Interviewer: What surface does the binder cover, and what are the sequences?

Designer: It covers a patch of strands, loops and a short stretch of helix on bacteriophage lambda head decoration protein D. All structures and binding effects here are calculated, and only experiments could confirm them.

Interviewer: The target is: MTTFTEVPRAGAFLLSEGNGSISREKITVVAGDVMPAGQVLGKITASGKLTAYNNAATDGSEAAVGILYGPLEASTDDRIAVAIVRVAEVEEAALTGFDEAARADLAAWLVICR

The starting nanobody, numbered sequentially rather than by an antibody scheme, is: QVQLQESGGGLVQAGGSLRLSCAASGNTSSINIMGWYRQAPGKERELVAGINIAGTTLYADSVKGRFTISRDNAKNTVYLQMNSLKPEDTAVYYCAVFRLTFRSEDDKSDYWGQGTQVTVSS

Structure prediction before any mutation:
Amino acid sequence: MTTFTEVPRAGAFLLSEGNGSISREKITVVAGDVMPAGQVLGKITASGKLTAYNNAATDGSEAAVGILYGPLEASTDDRIAVAIVRVAEVEEAALTGFDEAARADLAAWLVICR
Amino acid sequence: QVQLQESGGGLVQAGGSLRLSCAASGNTSSINIMGWYRQAPGKERELVAGINIAGTTLYADSVKGRFTISRDNAKNTVYLQMNSLKPEDTAVYYCAVFRLTFRSEDDKSDYWGQGTQVTVSS
């Protein structure tokens, strides 16, 4: 039967966020491999869908736009998920794919990495 | 703290235009994001448009191309120019400002106006 690897819990990276639904949005992540909670996300310009942030990309996902709230299973279909996209303080050591360029991109919408 | 005063709402025919204004006063030096939300009867409040201190904007898909957000940092005022209005745009429009404040005795990250009614008749 399936063996599970322990993964970061939903929101474990989150130190604070805005009231209600200010900080979180429902977003679409492209079909693909598993992503952990805390995965830094970029947006593919052509489709408007999110994927793992990659500073070396040229499709729009080289700009960080959010952080995946909970773990995401691998899928051959696009996946609906929740992301932290504004007005939050996060623990940078708990993020996946984080770099200094992502820090600057996220800070523009008050997602402050500490 | 921060006080918000909205203006510019009202009744307009479909295809018409309105311009909303929201002036922030009080302790405004830490405001980073200003924006507009709206809530129609029986619906959840939704983001319409936001603008950060650098002038970068974002829009709900339903308003892209018709609405334009702008801000005057010297006046601590955000504007929403609403063109090509549709009956579906009928709602109470709320100005919102956001800051990160984790350790002040007031600890609010968000401030909201009282709302201004926009009604678009067919």

What does the substitution Ile33Leu do in its CDR1?

Designer: It is predicted to destabilize the complex. Leucine keeps the size and moves the branch point, but neither version docks convincingly, so contacts cannot explain the difference. The starting design remains the parent, the best so far and the base for each step.

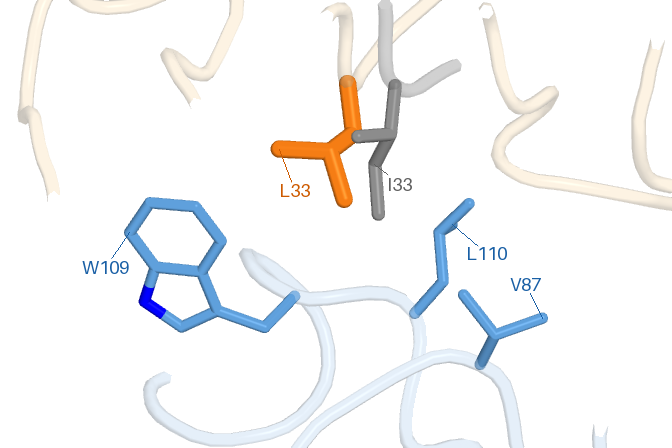
Ile33Leu with target Val87, Trp109 and Leu110, showing the old side chain in gray, the new in orange and target residues in blue. These views use one predicted model apiece and draw its polar contacts as dashes; the text goes by what most predictions agree on, which may be fewer bonds.

Interviewer: And Asn52Ser, in CDR2?

Designer: This is also predicted to destabilize the complex. Serine is polar but shorter than asparagine, and the binder's placement stays uncertain.

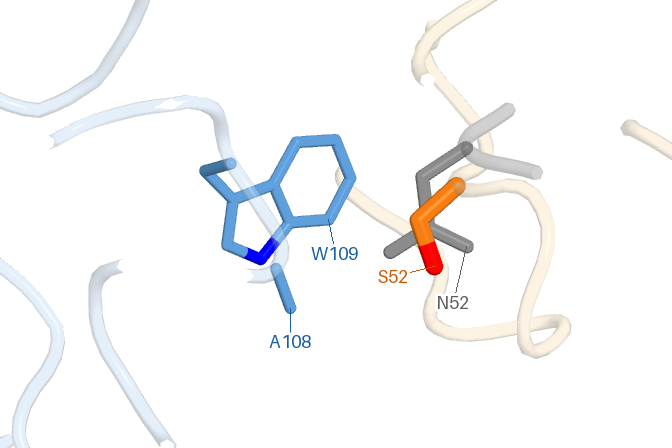
Asn52Ser with target Ala108 and Trp109.

Interviewer: What about Ile33Thr?

Designer: The complex is predicted to be destabilized. Threonine keeps the branching while trading hydrocarbon for a hydroxyl, but there is no reliable pose to interpret.

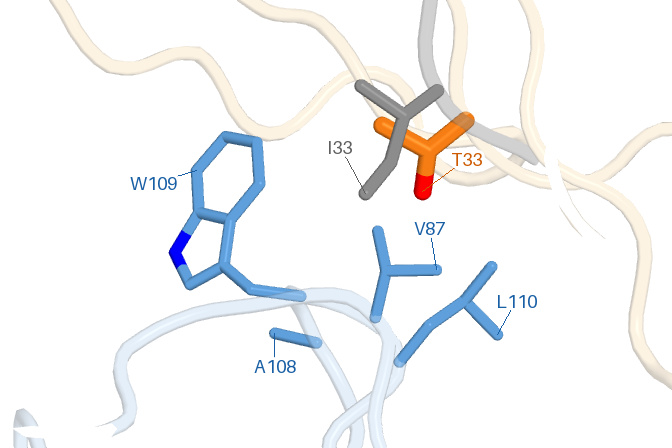
Ile33Thr with target Val87, Ala108, Trp109 and Leu110.

Interviewer: How does Phe98Tyr fare in CDR3?

Designer: Adding that hydroxyl to the ring is predicted to destabilize the complex. With the docking unresolved, the cause is unclear.

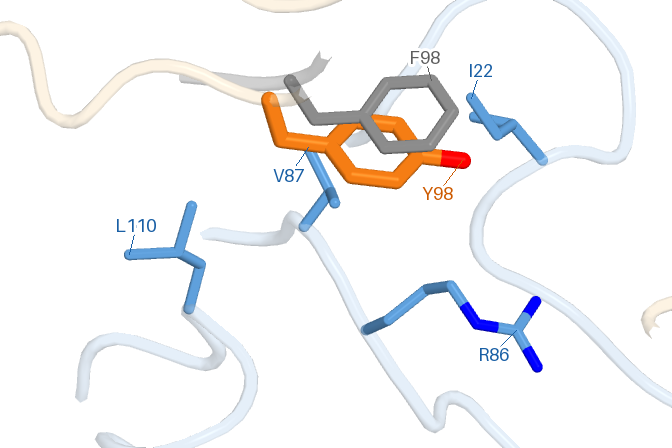
Phe98Tyr with target Ile22, Arg86, Val87 and Leu110.

Interviewer: And Asn52Leu?

Designer: Destabilization is again predicted. Leucine is about asparagine's size but cannot hydrogen bond through its side chain, and no dependable pose emerges.

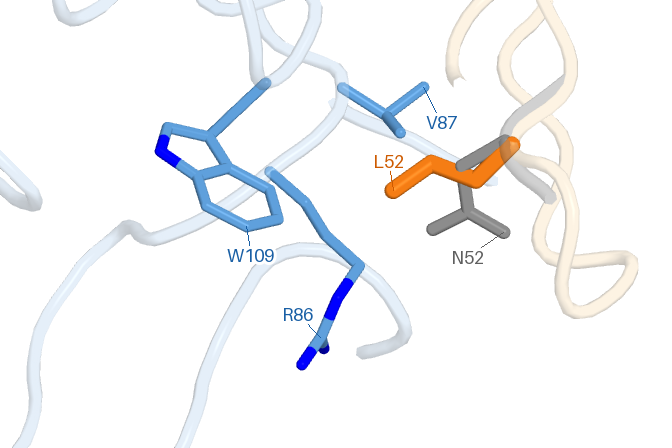
Asn52Leu with target Arg86, Val87 and Trp109, the old binder superimposed on the new pose.

Interviewer: Suppose Asn52Leu comes with Thr56Ile.

Designer: The pair is predicted to destabilize the complex. Both make CDR2 more hydrophobic without settling its placement, so the parent is still the starting design.

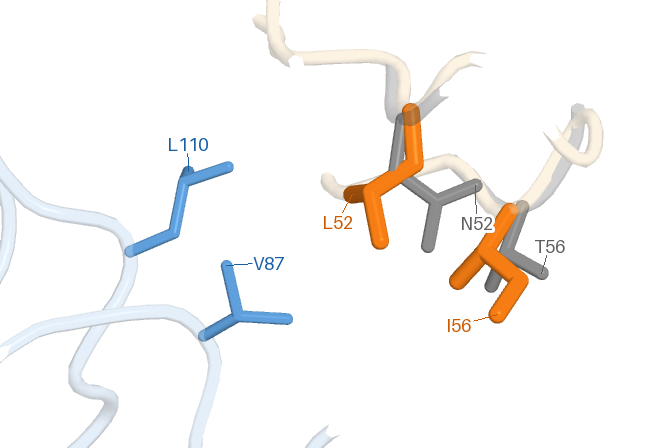
Asn52Leu and Thr56Ile with target Val87 and Leu110, the old binder superimposed on the new pose.

Interviewer: What does Leu58Arg do in CDR2?

Designer: It is predicted to stabilize the complex greatly, and it becomes the parent. The binder now has a well-defined pose, with Arg58 hydrogen bonding to the backbone of target Val65 and Val85 and lying against target Trp109. Arginine probably suits the site because its long stem can rest on the ring while its tip donates hydrogen bonds to backbone carbonyls.

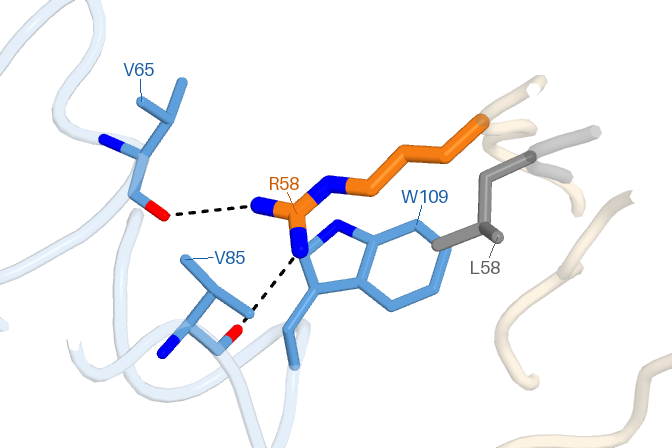
Leu58Arg with target Val65, Val85 and Trp109.

Interviewer: On that parent, what about Ile33Val?

Designer: It is predicted to destabilize the complex severely. Valine still touches target Trp109 and Leu110, as isoleucine does, but binder Phe98 loses contact with target Arg86. The missing methyl group may loosen neighboring packing, though the contacts hardly account for so large an effect.

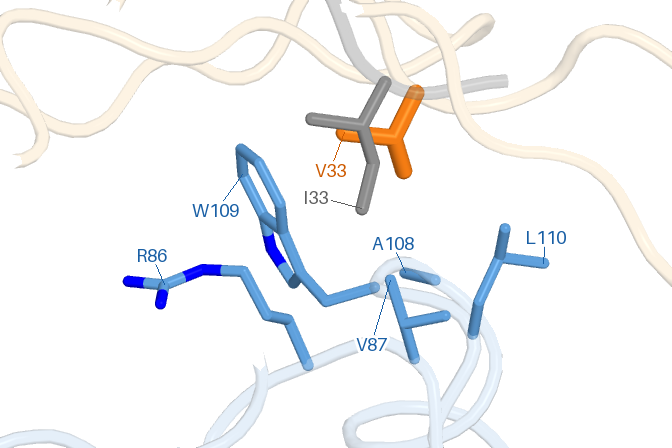
Ile33Val with target Arg86, Val87, Ala108, Trp109 and Leu110.

Interviewer: And Asn52Val?

Designer: A large destabilization is predicted. In the parent, Asn52 hydrogen bonds to the backbone of target Ala108 and rests against Trp109. With valine the pose becomes uncertain, plausibly because its side chain cannot make that bond.

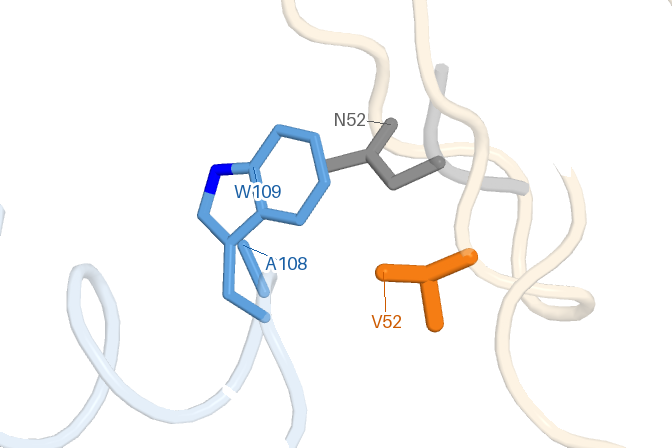
Asn52Val with target Ala108 and Trp109.

Interviewer: What happens with Arg58Phe plus Ser109Thr in CDR3?

Designer: Together they are predicted to destabilize the complex sharply. Phenylalanine cannot reproduce Arg58's backbone bonds, while binder Ser109 only grazes target Gly18, Asn19, Ile22 and Val87 in the parent. The variant has no reliable pose. Losing arginine is the likelier cause, but the step does not separate the two.

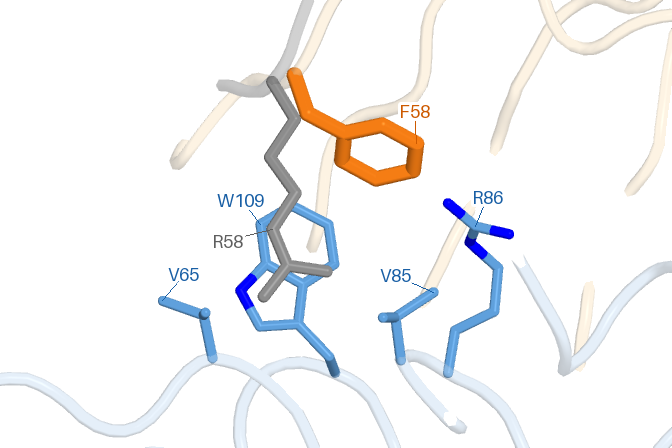
Arg58Phe with target Val65, Val85, Arg86 and Trp109.

Interviewer: How about Asn52Tyr?

Designer: The complex is predicted to be strongly destabilized, and the docking turns uncertain. Tyrosine can hydrogen bond, but its hydroxyl lies beyond a bulky ring, probably too far out to replace asparagine's link to target Ala108. Asn52 stays.

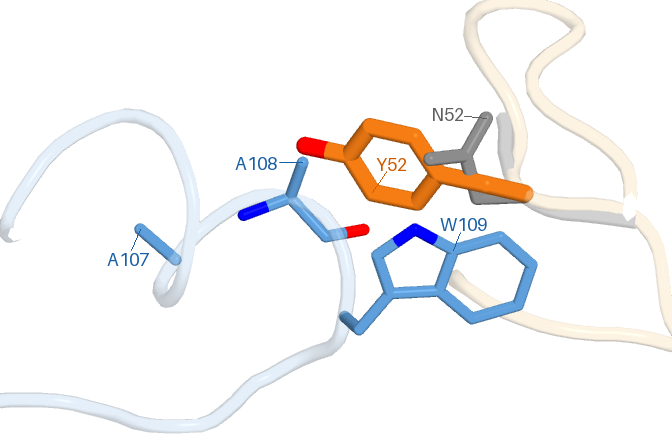
Asn52Tyr with target Ala107, Ala108 and Trp109, the variant superimposed on the parent's pose.

Interviewer: And Gly50Trp in CDR2 with Arg103Trp in CDR3?

Designer: These are predicted to destabilize the complex heavily. In the parent, Gly50 just brushes target Trp109, and Arg103 skims target Ser16 and Glu17. With two large rings the defined pose disappears. Light contact need not mean spare room, though either substitution could be responsible.

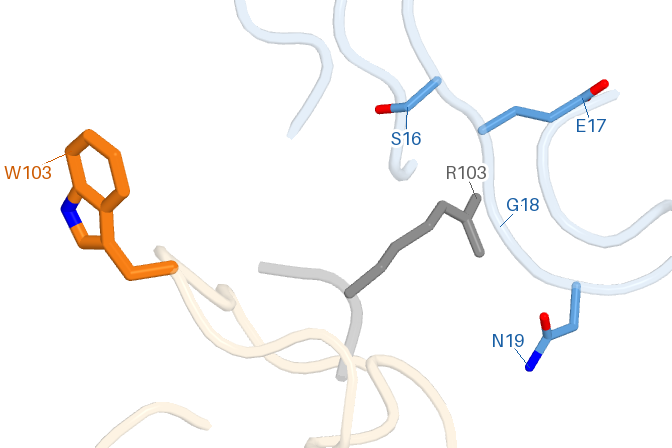
Arg103Trp with target Ser16, Glu17, Gly18 and Asn19, the variant superimposed on the parent's pose.

Interviewer: What about Arg58Leu with Leu100Gly in CDR3?

Designer: The prediction is a major destabilization. Leu58 still meets target Trp109 but lacks the backbone bonds to Val65 and Val85. Binder Leu100 sits against target Ile112, whereas glycine only grazes Leu110, and binder Phe98 loses target Arg86. Both substitutions remove contacts, so both may contribute. The parent still carries Leu58Arg alone.

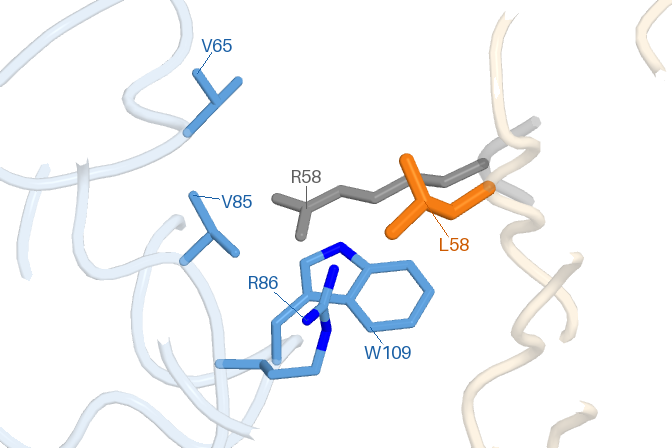
Arg58Leu with target Val65, Val85, Arg86 and Trp109.

Interviewer: And Leu100Pro?

Designer: Proline is predicted to stabilize the complex, and it is carried forward. Position 100 exchanges target Ile112 for Leu110, while neighboring binder Thr101 gains a hydrogen bond to target Ser16 and contacts with Glu17 and Val87. Proline restricts the backbone, so it may hold CDR3 in a shape that presents Thr101 to the target.

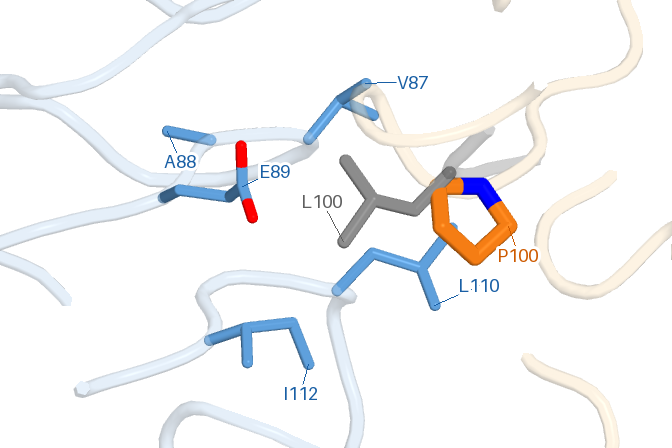
Leu100Pro with target Val87, Ala88, Glu89, Leu110 and Ile112.

Interviewer: What do Phe98Leu and Asp110Glu do in CDR3?

Designer: They are predicted to destabilize the complex substantially. Leu98 touches the same target residues as phenylalanine: Ile22, Arg86 and Val87. Binder Glu110 keeps aspartate's hydrogen bond to target Asn19 and adds one to its backbone, but loses Ile22. Leucine may fill the space less well, or glutamate may be too long. The contacts do not decide, and the parent keeps both original residues.

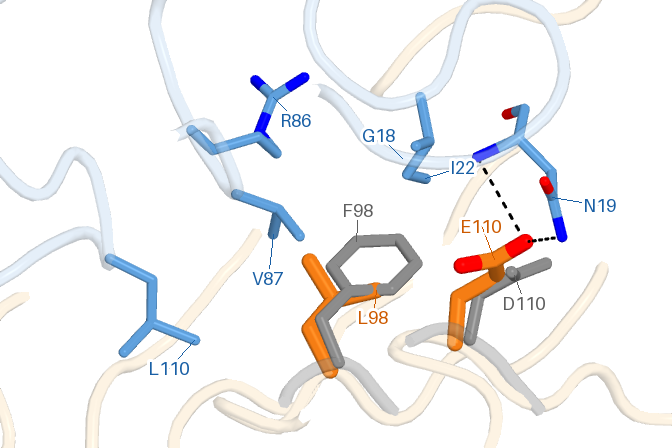
Phe98Leu and Asp110Glu with target Gly18, Asn19, Ile22, Arg86, Val87 and Leu110.

Interviewer: And Gly50Glu with Thr56Gly, both in CDR2?

Designer: This pair is predicted to stabilize the complex and gives the new parent. Where Gly50 only brushes target Trp109, glutamate lies against it and forms a salt bridge with target Arg86. Position 56 gives up most of its contact with Trp109. Binder Arg58 is now near Arg86, a meeting of like charges that Glu50 may offset. The salt bridge is an appealing explanation, but neither substitution is tested alone.

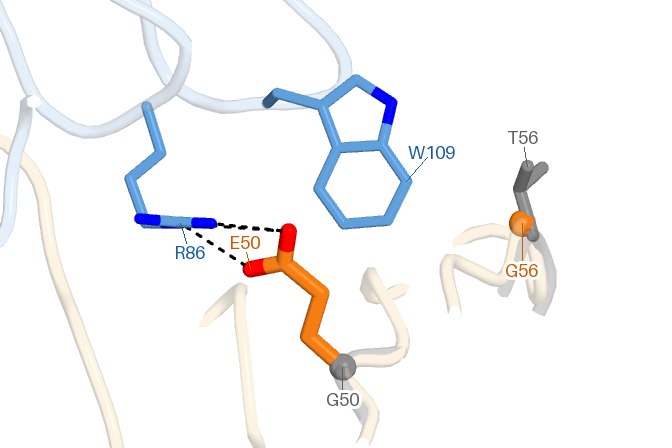
Gly50Glu and Thr56Gly with target Arg86 and Trp109.

Interviewer: Which design comes out best overall?

Designer: The one with Gly50Glu, Thr56Gly, Leu58Arg and Leu100Pro. It has a well-defined modelled interface and is predicted to form a far more stable complex than the starting design.

Its sequence is: QVQLQESGGGLVQAGGSLRLSCAASGNTSSINIMGWYRQAPGKERELVAEINIAGGTRYADSVKGRFTISRDNAKNTVYLQMNSLKPEDTAVYYCAVFRPTFRSEDDKSDYWGQGTQVTVSS

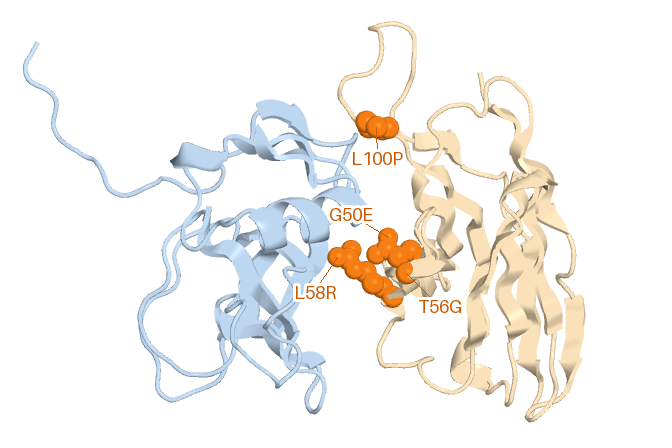
The whole final complex, with the target in pale blue, the binder in pale orange and side chains that differ from the start as orange spheres.

Interviewer: So what does this target want from a binder?

Designer: The predictions favor surrounding target Trp109 with side chains that pack against it, several of which also make polar bonds. In the binder, that means a long donor, Arg58, reaching the Val65 and Val85 backbone; a compact amide, Asn52, at the Ala108 backbone; and hydrophobic Ile33, which also covers target Leu110. An acidic Glu50 facing target Arg86 is favored, at least alongside Gly56.

In CDR3, they favor aromatic Phe98 over target Ile22, Arg86 and Val87, and rigid Pro100 against Leu110. Small polar side chains complete the arrangement, with binder Thr101 bonding to target Ser16 and binder Asp110 to target Asn19, while binder Phe102 covers target Glu89 and Ile112.

They disfavor replacing Asn52, shrinking or reshaping Ile33, and putting a hydrophobic residue at 58. Tryptophans at 50 and 103 fare poorly as a pair, as do leucine at 98 and glutamate at 110. Even conservative substitutions that keep the same neighbors can carry a large predicted cost on this surface.